The target was pyroglutamyl peptidase I (peptidase C15) from Cyanophyceae.

Target sequence: MTKKILFTSFETWLPHQSSNASDDLLVIWQKEKKIVTDRDITFLRQLPVDIVRASERAITAIKNLSPDLIICCGMAESRYQLTLESNATNSNSQLETLIDLPSLISQLSHTAISHNAGKFVCEGLYYQVLQHLKQNHLKTPCLFVHVPVINTTHSSQILSDFQLIVDKVPVQEWGAELVPH

Starting binder sequence: MEIKLEDYFDQPQRALEDYRRHLERNGASPLRVELPDGTEVEYPNPAKAEKFLAELARRMRKPR

The predicted pose of the binder on its target:
Amino acid sequence: MTKKILFTSFETWLPHQSSNASDDLLVIWQKEKKIVTDRDITFLRQLPVDIVRASERAITAIKNLSPDLIICCGMAESRYQLTLESNATNSNSQLETLIDLPSLISQLSHTAISHNAGKFVCEGLYYQVLQHLKQNHLKTPCLFVHVPVINTTHSSQILSDFQLIVDKVPVQEWGAELVPH
Amino acid sequence: MEIKLEDYFDQPQRALEDYRRHLERNGASPLRVELPDGTEVEYPNPAKAEKFLAELARRMRKPR
């Protein structure tokens, strides 16, 4: 059975930004022939930089598609590599990805784990998606990937690691449960 | 006046309220906002600063 993967990216919102690196990554990656071999891929690109509106669109897509993996991407201009977000916070509440990030990161060469999604729209979206999954008893793995500004110096490393993330997460026991806190 | 946006994540309307209170005490005052990615946005004009902070509060509103 073909696995369904939902990808999301954000639009630009500040005047100095010519594009959003999260969307740039999906555009570049989509041009690679390898990404379409054995997966049913849906792109929900250029989400508004607005927690309520982005969350409504993402959750609507999740309800309509019932994806087997969700990869939300956002831009991190101050970072220099892909970073995988372990959790999202909202006030005193924290939600964690079900994905075994240490195991995943051990297979990557240019990617790190982040424990701070930035306390803005990216973190807000991540929290709302994780909360939706939890409230509906869905074991769907969900990952937030922060994407640095992509340049010719490291674009191939970023794309290689992104491809491995996509390939390895579906293989690493979808919906594996973590021990509750 | 300088603010870090991440400090207002849980109560985003407070940034605008704090700036308005600052203006009442000090008169015309530039605003500098540090976004979570380290980007700084500066507004020397109070009316534009208030508009920007109101827009940020809208984008950071949580569903419920």
């Amino acid at each position: 059975m073909t696995k369904k993967i939902l990808f999301t990216s954000f639009e630009t919102w500040l005047p100095h930004q010519s594009s959003n690196a999260s969307d740039d990554l999906l555009v570049i990656w989509q041009k690679e022939k390898k990404i379409v071999t054995d997966r049913d891929i849906t792109f929900l690109r250029q989400l508004p930089v607005d927690i309520v509106r982005a969350s409504e669109r993402a959750i609507t897509a999740i309800k309509n598609l019932s994806p087997d993996l969700i990869i939300c991407c956002g831009m991190a201009e101050s970072r220099y590599q892909l970073t995988l977000e372990s959790n999202a916070t909202n006030s005193n509440s924290q939600l964690e990805t079900l994905i075994d990030l240490p195991s995943l990161i051990s297979q990557l060469s240019h990617t790190a784990i982040s424990h701070n999604a930035g306390k803005f729209v990216c973190e807000g979206l991540y929290y709302q998606v994780l909360q939706h999954l939890k409230q509906n008893h869905l074991k769907t793995p969900c990952l937030f990937v922060h994407v640095p500004v992509i340049n010719t110096t490291h674009s191939s490393q970023i794309l290689s690691d992104f491809q491995l993330i996509v390939d390895k997460v579906p293989v690493q026991e979808w919906g594996a449960e973590l021990v509750p806190h | 006046m300088e603010i870090k946006l991440e400090d207002y994540f849980d109560q985003p309307q407070r940034a605008l309220e704090d700036y308005r209170r600052h203006l009442e005490r000090n008169g015309a005052s530039p605003l500098r906002v540090e976004l979570p990615d380290g980007t700084e946005v500066e507004y020397p004009n109070p009316a534009k600063a208030e508009k920007f902070l109101a827009e940020l509060a809208r984008r950071m509103r949580k569903p419920r």

Every structure and binding outcome here was predicted by computation, and none was measured.

Introduced into the starting design, leucine 56 to phenylalanine produced a large loss in predicted binding. In the binder's second helix, Leu56 had touched both Trp13 and Phe120 of the target. The ring kept only Trp13, and the binder's Leu5 also left Phe120, suggesting that the extra bulk fitted poorly between these aromatics. The starting design remained the incumbent, the best so far.

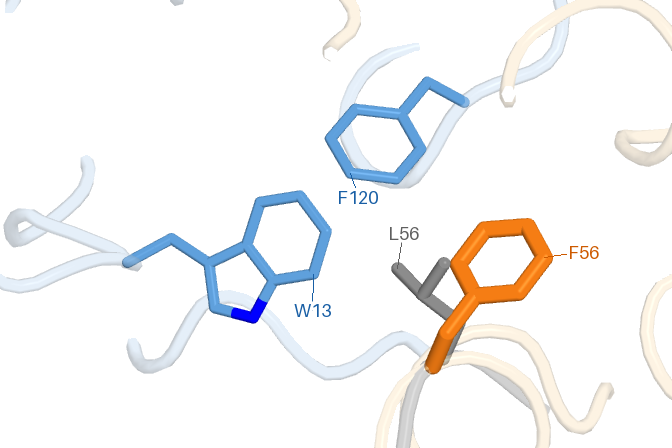
Leucine 56 to phenylalanine beside target Trp13 and Phe120, with the old side chain gray, the new one orange and target residues blue. Here and below, any dashes link polar atoms that lie close in one sampled model; some don't hold up in repeat predictions, and the text doesn't count them.

Predicted binding after leucine 5 to isoleucine and glutamate 6 to serine was stronger, and this variant became the incumbent. Both loop positions actually gave up contact: Ile5 no longer rested steadily on the target's Phe120, and Ser6 only grazed its Gly118 and Lys119. The binder's Phe9, however, now reached the target's Gly124. The loop may have settled better, though neither edit could be credited alone.

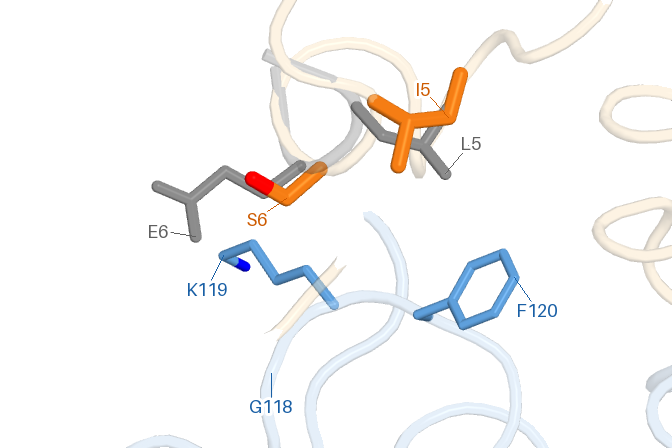
Leucine 5 to isoleucine and glutamate 6 to serine, with target Gly118, Lys119 and Phe120.

With arginine 59 to lysine and proline 63 to tyrosine, the modelled binder held the target far less firmly and could not be placed reliably. Arg59, in the second helix, had lain against the target's Trp13 and hydrogen-bonded to the backbone of its Val49, while Pro63, in the tail, had met its Val52 and Gln128. Lysine lacks arginine's flat, multi-donor tip and tyrosine lacks proline's rigidity, so either edit could have been responsible.

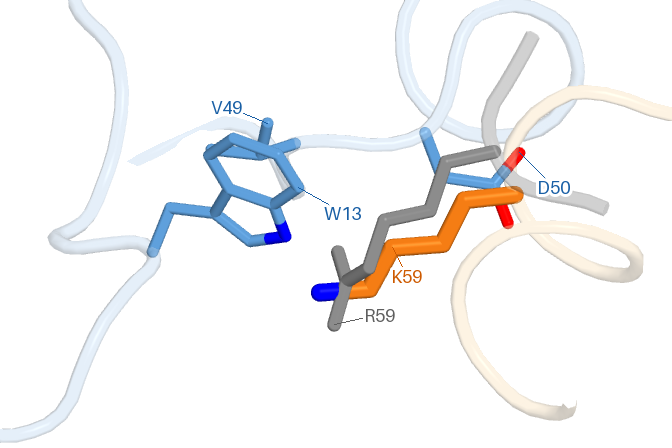
Arginine 59 to lysine, with target Trp13, Val49 and Asp50.

Taken on its own, lysine 51 to arginine appeared roughly neutral in the prediction and was not kept. Neither side chain at this helical position touched the target steadily, and the charge was unchanged.

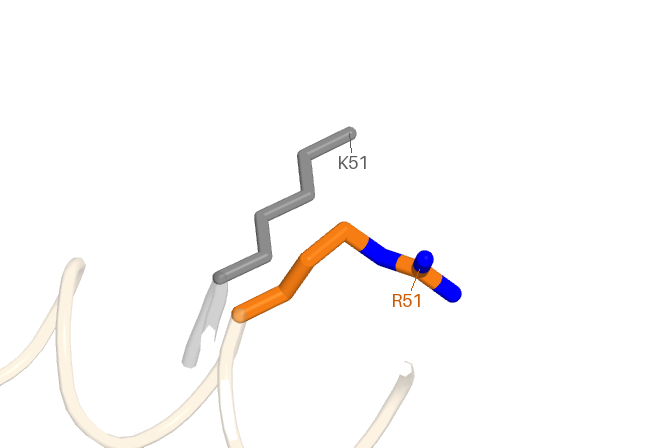
Lysine 51 to arginine, with no target residue near enough to draw.

What arginine 59 to methionine produced was weaker predicted binding. Methionine still lay against the target's Trp13 and kept the backbone-to-backbone hydrogen bond with its Ile51, but could not donate arginine's bond to the Val49 backbone. Hydrophobic length apparently did only part of the job, and Arg59 stayed.

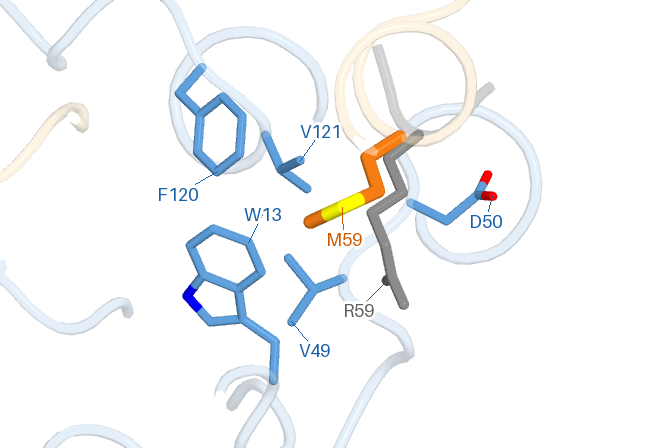
Arginine 59 to methionine, with target Trp13, Val49, Asp50, Phe120 and Val121.

Relative to the incumbent, serine 6 to arginine left the computed interaction about the same. The longer side chain lay along the target's Lys119, and the binder's Ile5 touched Phe120 of the target. These added contacts brought no clear benefit, so Ser6 was retained.

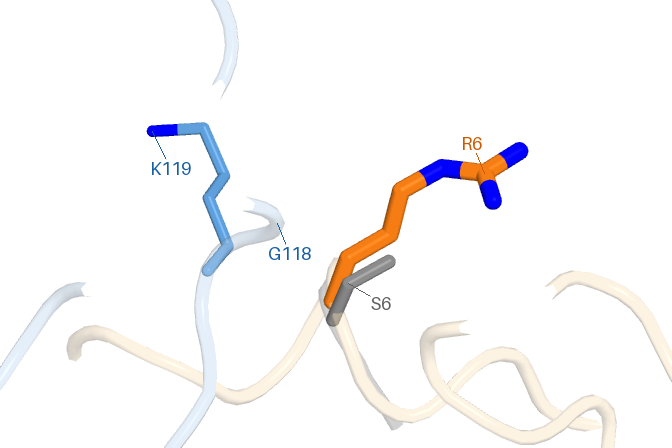
Serine 6 to arginine, with target Gly118 and Lys119.

Introduced into the incumbent, tyrosine 43 to isoleucine produced a gain in predicted binding and was carried forward. The contacts did not explain it: neither residue, in the third strand, touched the target steadily, and the binder's Phe52 even left the target's Trp13. Isoleucine suits strands, so an effect on the binder's own fold was possible.

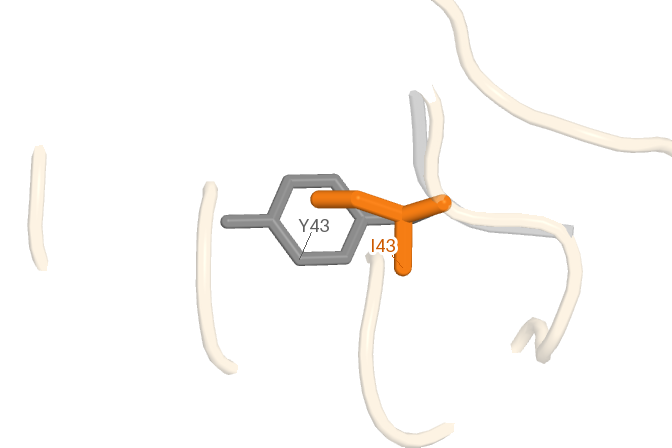
Tyrosine 43 to isoleucine, with no target residue near enough to draw.

Binding after leucine 35 to valine and leucine 56 to phenylalanine was predicted to be weaker, and both were dropped. Val35, in the second strand, preserved the contacts with the target's Trp13 and Leu14. Phe56 again missed the target's Phe120, and the binder's Asp10 again traded its hydrogen bond to the target's Ser91 for a salt bridge with Lys119. The repetition cast suspicion on Phe56.

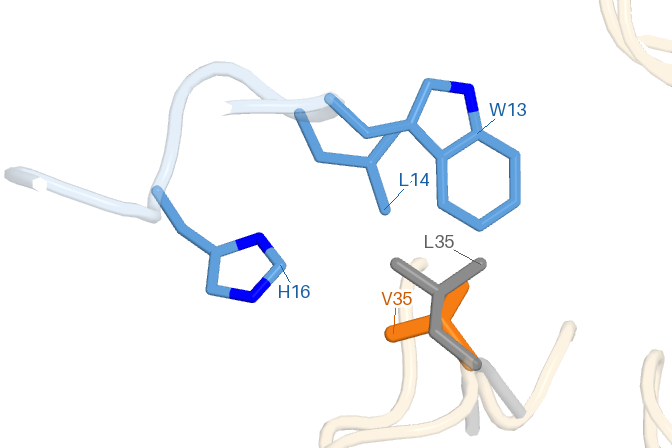
Leucine 35 to valine with target Trp13, Leu14 and His16, the old binder laid onto the new pose.

With alanine 54 to arginine and methionine 60 to phenylalanine, both in the second helix, the binder was expected to hold the target far less firmly. Position 54 made no steady contact before or after, while Phe60 kept methionine's contact with the target's Phe120 and added its Ile51. The contacts did not account for the loss, although a rigid ring might have fitted less easily than flexible methionine. Neither edit was kept.

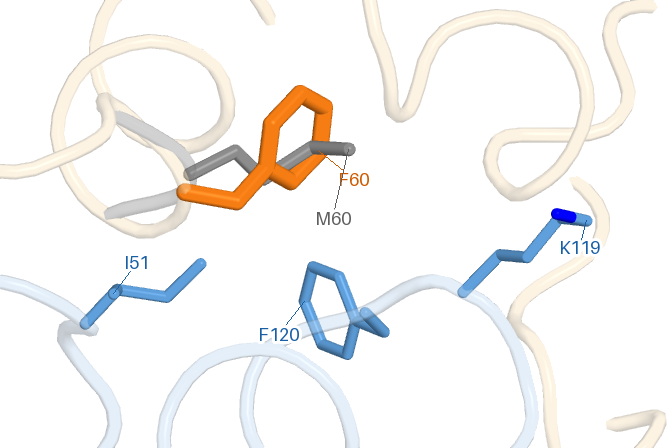
Methionine 60 to phenylalanine, with target Ile51, Lys119 and Phe120.

Taken together, serine 6 to tyrosine and phenylalanine 9 to histidine appeared to disfavor predicted binding strongly. Phe9 had spread from its loop across the target's Lys119, Phe120, Glu123 and Gly124. The smaller, more polar histidine kept only Lys119, which Tyr6 also touched, and the binder's Asp10 lost its hydrogen bond to the target's Ser91. Uncovering that patch was the likelier cause.

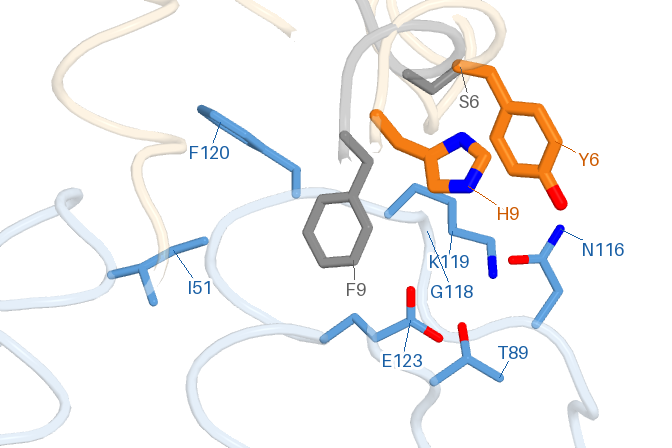
Serine 6 to tyrosine and phenylalanine 9 to histidine, with target residues including Gly118, Lys119, Phe120 and Glu123.

What lysine 62 to leucine produced was weaker computed binding. Both residues at this tail position rested against the target's Ile51, so the contacts offered no explanation. Lysine, which stayed, may have suited the spot by pairing a nonpolar stem with a water-friendly tip.

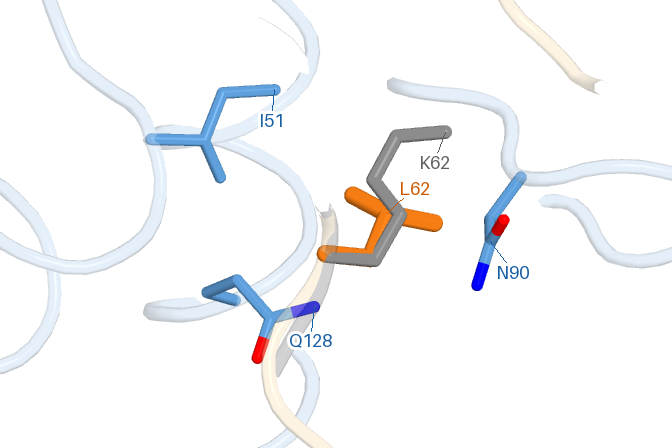
Lysine 62 to leucine, with target Ile51, Asn90 and Gln128.

Relative to the incumbent, arginine 58 to methionine with arginine 59 to aspartate made the predicted interaction much weaker, leaving no dependable pose. Arg58 had only brushed the target's Asp50, whereas Arg59 had engaged its Trp13, Val49, Asp50 and Ile51. Removing two positive charges and adding a short acid near Asp50 plausibly cost both packing and attraction.

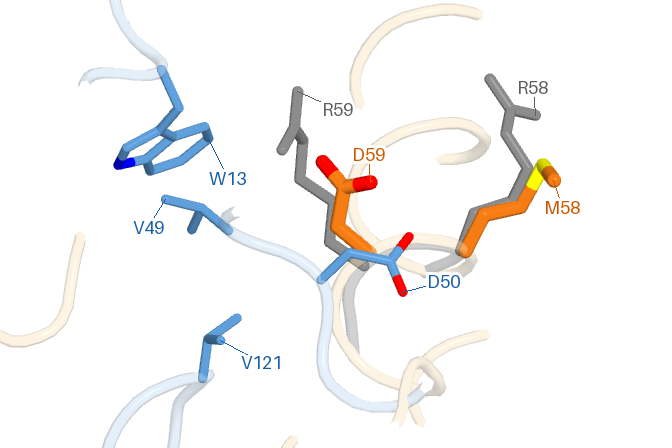
Arginine 58 to methionine and arginine 59 to aspartate, laid onto the earlier pose, with target Trp13, Val49, Asp50 and Val121.

Introduced into the incumbent, serine 6 to threonine and phenylalanine 9 to asparagine produced a large loss in modelled binding. Neither new residue touched the target steadily, and the binder's Asp10 came away from the target's Ser91. Since position 6 had tolerated even arginine, the missing ring at position 9 was the more probable cause.

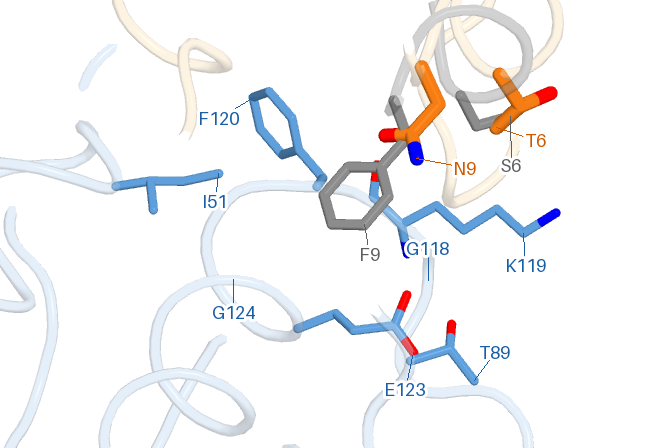
Serine 6 to threonine and phenylalanine 9 to asparagine, with target residues including Lys119, Phe120, Glu123 and Gly124.

Predicted binding after leucine 56 to valine and methionine 60 to isoleucine was far weaker, and the binder's placement became uncertain. Both original residues had touched the target's Phe120, and Leu56 also its Trp13. The replacements were still hydrophobic, but they branch close to the backbone, which may have shortened their reach and strained the helix.

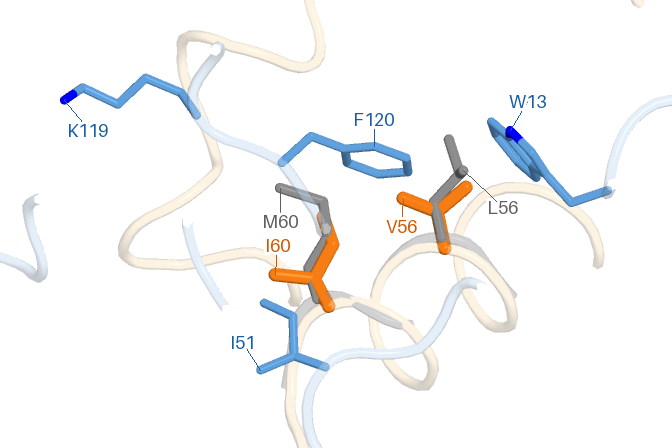
Leucine 56 to valine and methionine 60 to isoleucine, laid onto the earlier pose, with target Trp13, Ile51, Lys119 and Phe120.

With leucine 35 to methionine, the modelled binder held the target about as firmly. Methionine kept the target's Trp13 and exchanged its Leu14 for Phe120, apparently an even trade of hydrophobic contacts. Leu35 stayed.

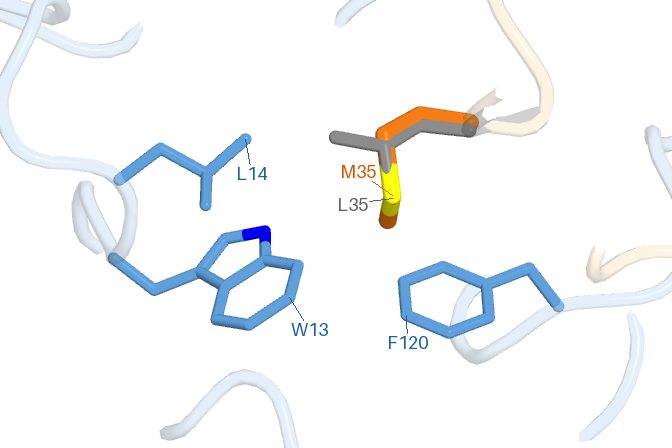
Leucine 35 to methionine, with target Trp13, Leu14 and Phe120.

Taken together, phenylalanine 9 to isoleucine and leucine 56 to alanine appeared to disfavor binding heavily in the prediction, which gave no trustworthy pose. Both edits shrank side chains that had touched the target's Phe120, probably leaving too little surface against it, though their separate costs were unknown.

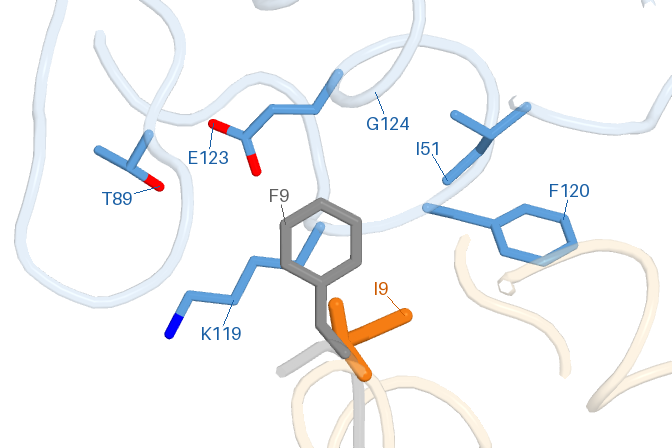
Phenylalanine 9 to isoleucine, with target residues including Lys119, Phe120, Glu123 and Gly124.

What phenylalanine 9 to histidine and methionine 60 to arginine produced was far weaker predicted binding, again without a settled pose. Two nonpolar partners of the target's Phe120 had become polar or charged, and burying such groups against an aromatic ring was presumably costly. The incumbent stood.

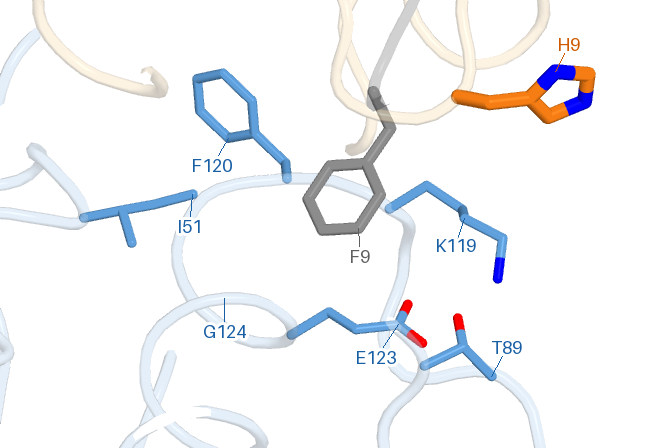
Phenylalanine 9 to histidine, laid onto the earlier pose, with target residues including Lys119, Phe120, Glu123 and Gly124.

Relative to the incumbent, aspartate 37 to glutamate with threonine 39 to histidine made the predicted interaction stronger, and both were adopted. Asp37, in a loop, had sat near the like charge of the target's Glu77. The longer Glu37 lay against the target's Ala76 and Ser78, hydrogen-bonded to the side chain and backbone of Ser78, and formed a salt bridge with its Arg79. In the third strand, His39 leaned on and hydrogen-bonded to Glu77, which threonine had scarcely reached. Both seemed to complement this polar loop, but neither was tested alone.

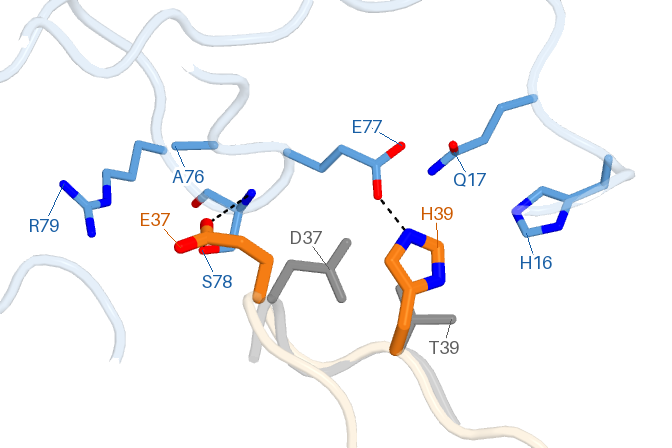
Aspartate 37 to glutamate and threonine 39 to histidine, with target residues including Ala76, Glu77, Ser78 and Arg79.

That variant was the best overall, with a confidently modelled interface and far stronger predicted binding than the start. It carried Ile5, Ser6, Glu37, His39 and Ile43.

Final binder sequence: MEIKISDYFDQPQRALEDYRRHLERNGASPLRVELPEGHEVEIPNPAKAEKFLAELARRMRKPR

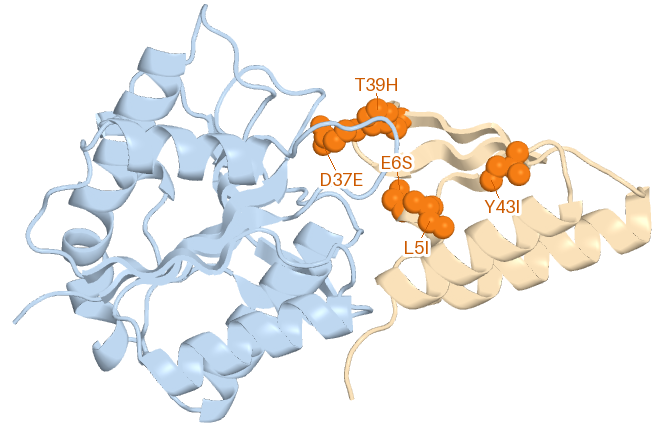
The whole final complex, with the target pale blue, the binder pale orange and side chains that differ from the start as orange spheres.

The predictions favored a closely fitted hydrophobic center over the target's Trp13 and Phe120, supplied by binder Phe9, Leu56 and Met60, with leucine or methionine at 35. Around it they favored Arg59 bonding to the target's Val49 backbone, lysine over leucine at 62, and an undisturbed bond from binder Asp10 to the target's Ser91. At the target's Glu77 to Arg79 loop, they preferred a long acid at binder position 37 paired with a hydrogen-bonding histidine at 39. Binder positions 6 and 51 tolerated arginine, and isoleucine at 43 was favored without touching the target.

The predictions argued against a ring at binder position 56 and against losing Arg59. Every variant that replaced Phe9 or Met60 or shrank Leu56 also fared much worse, although those edits always came in pairs. Throughout, fit and chemistry seemed to matter more than simply adding contacts.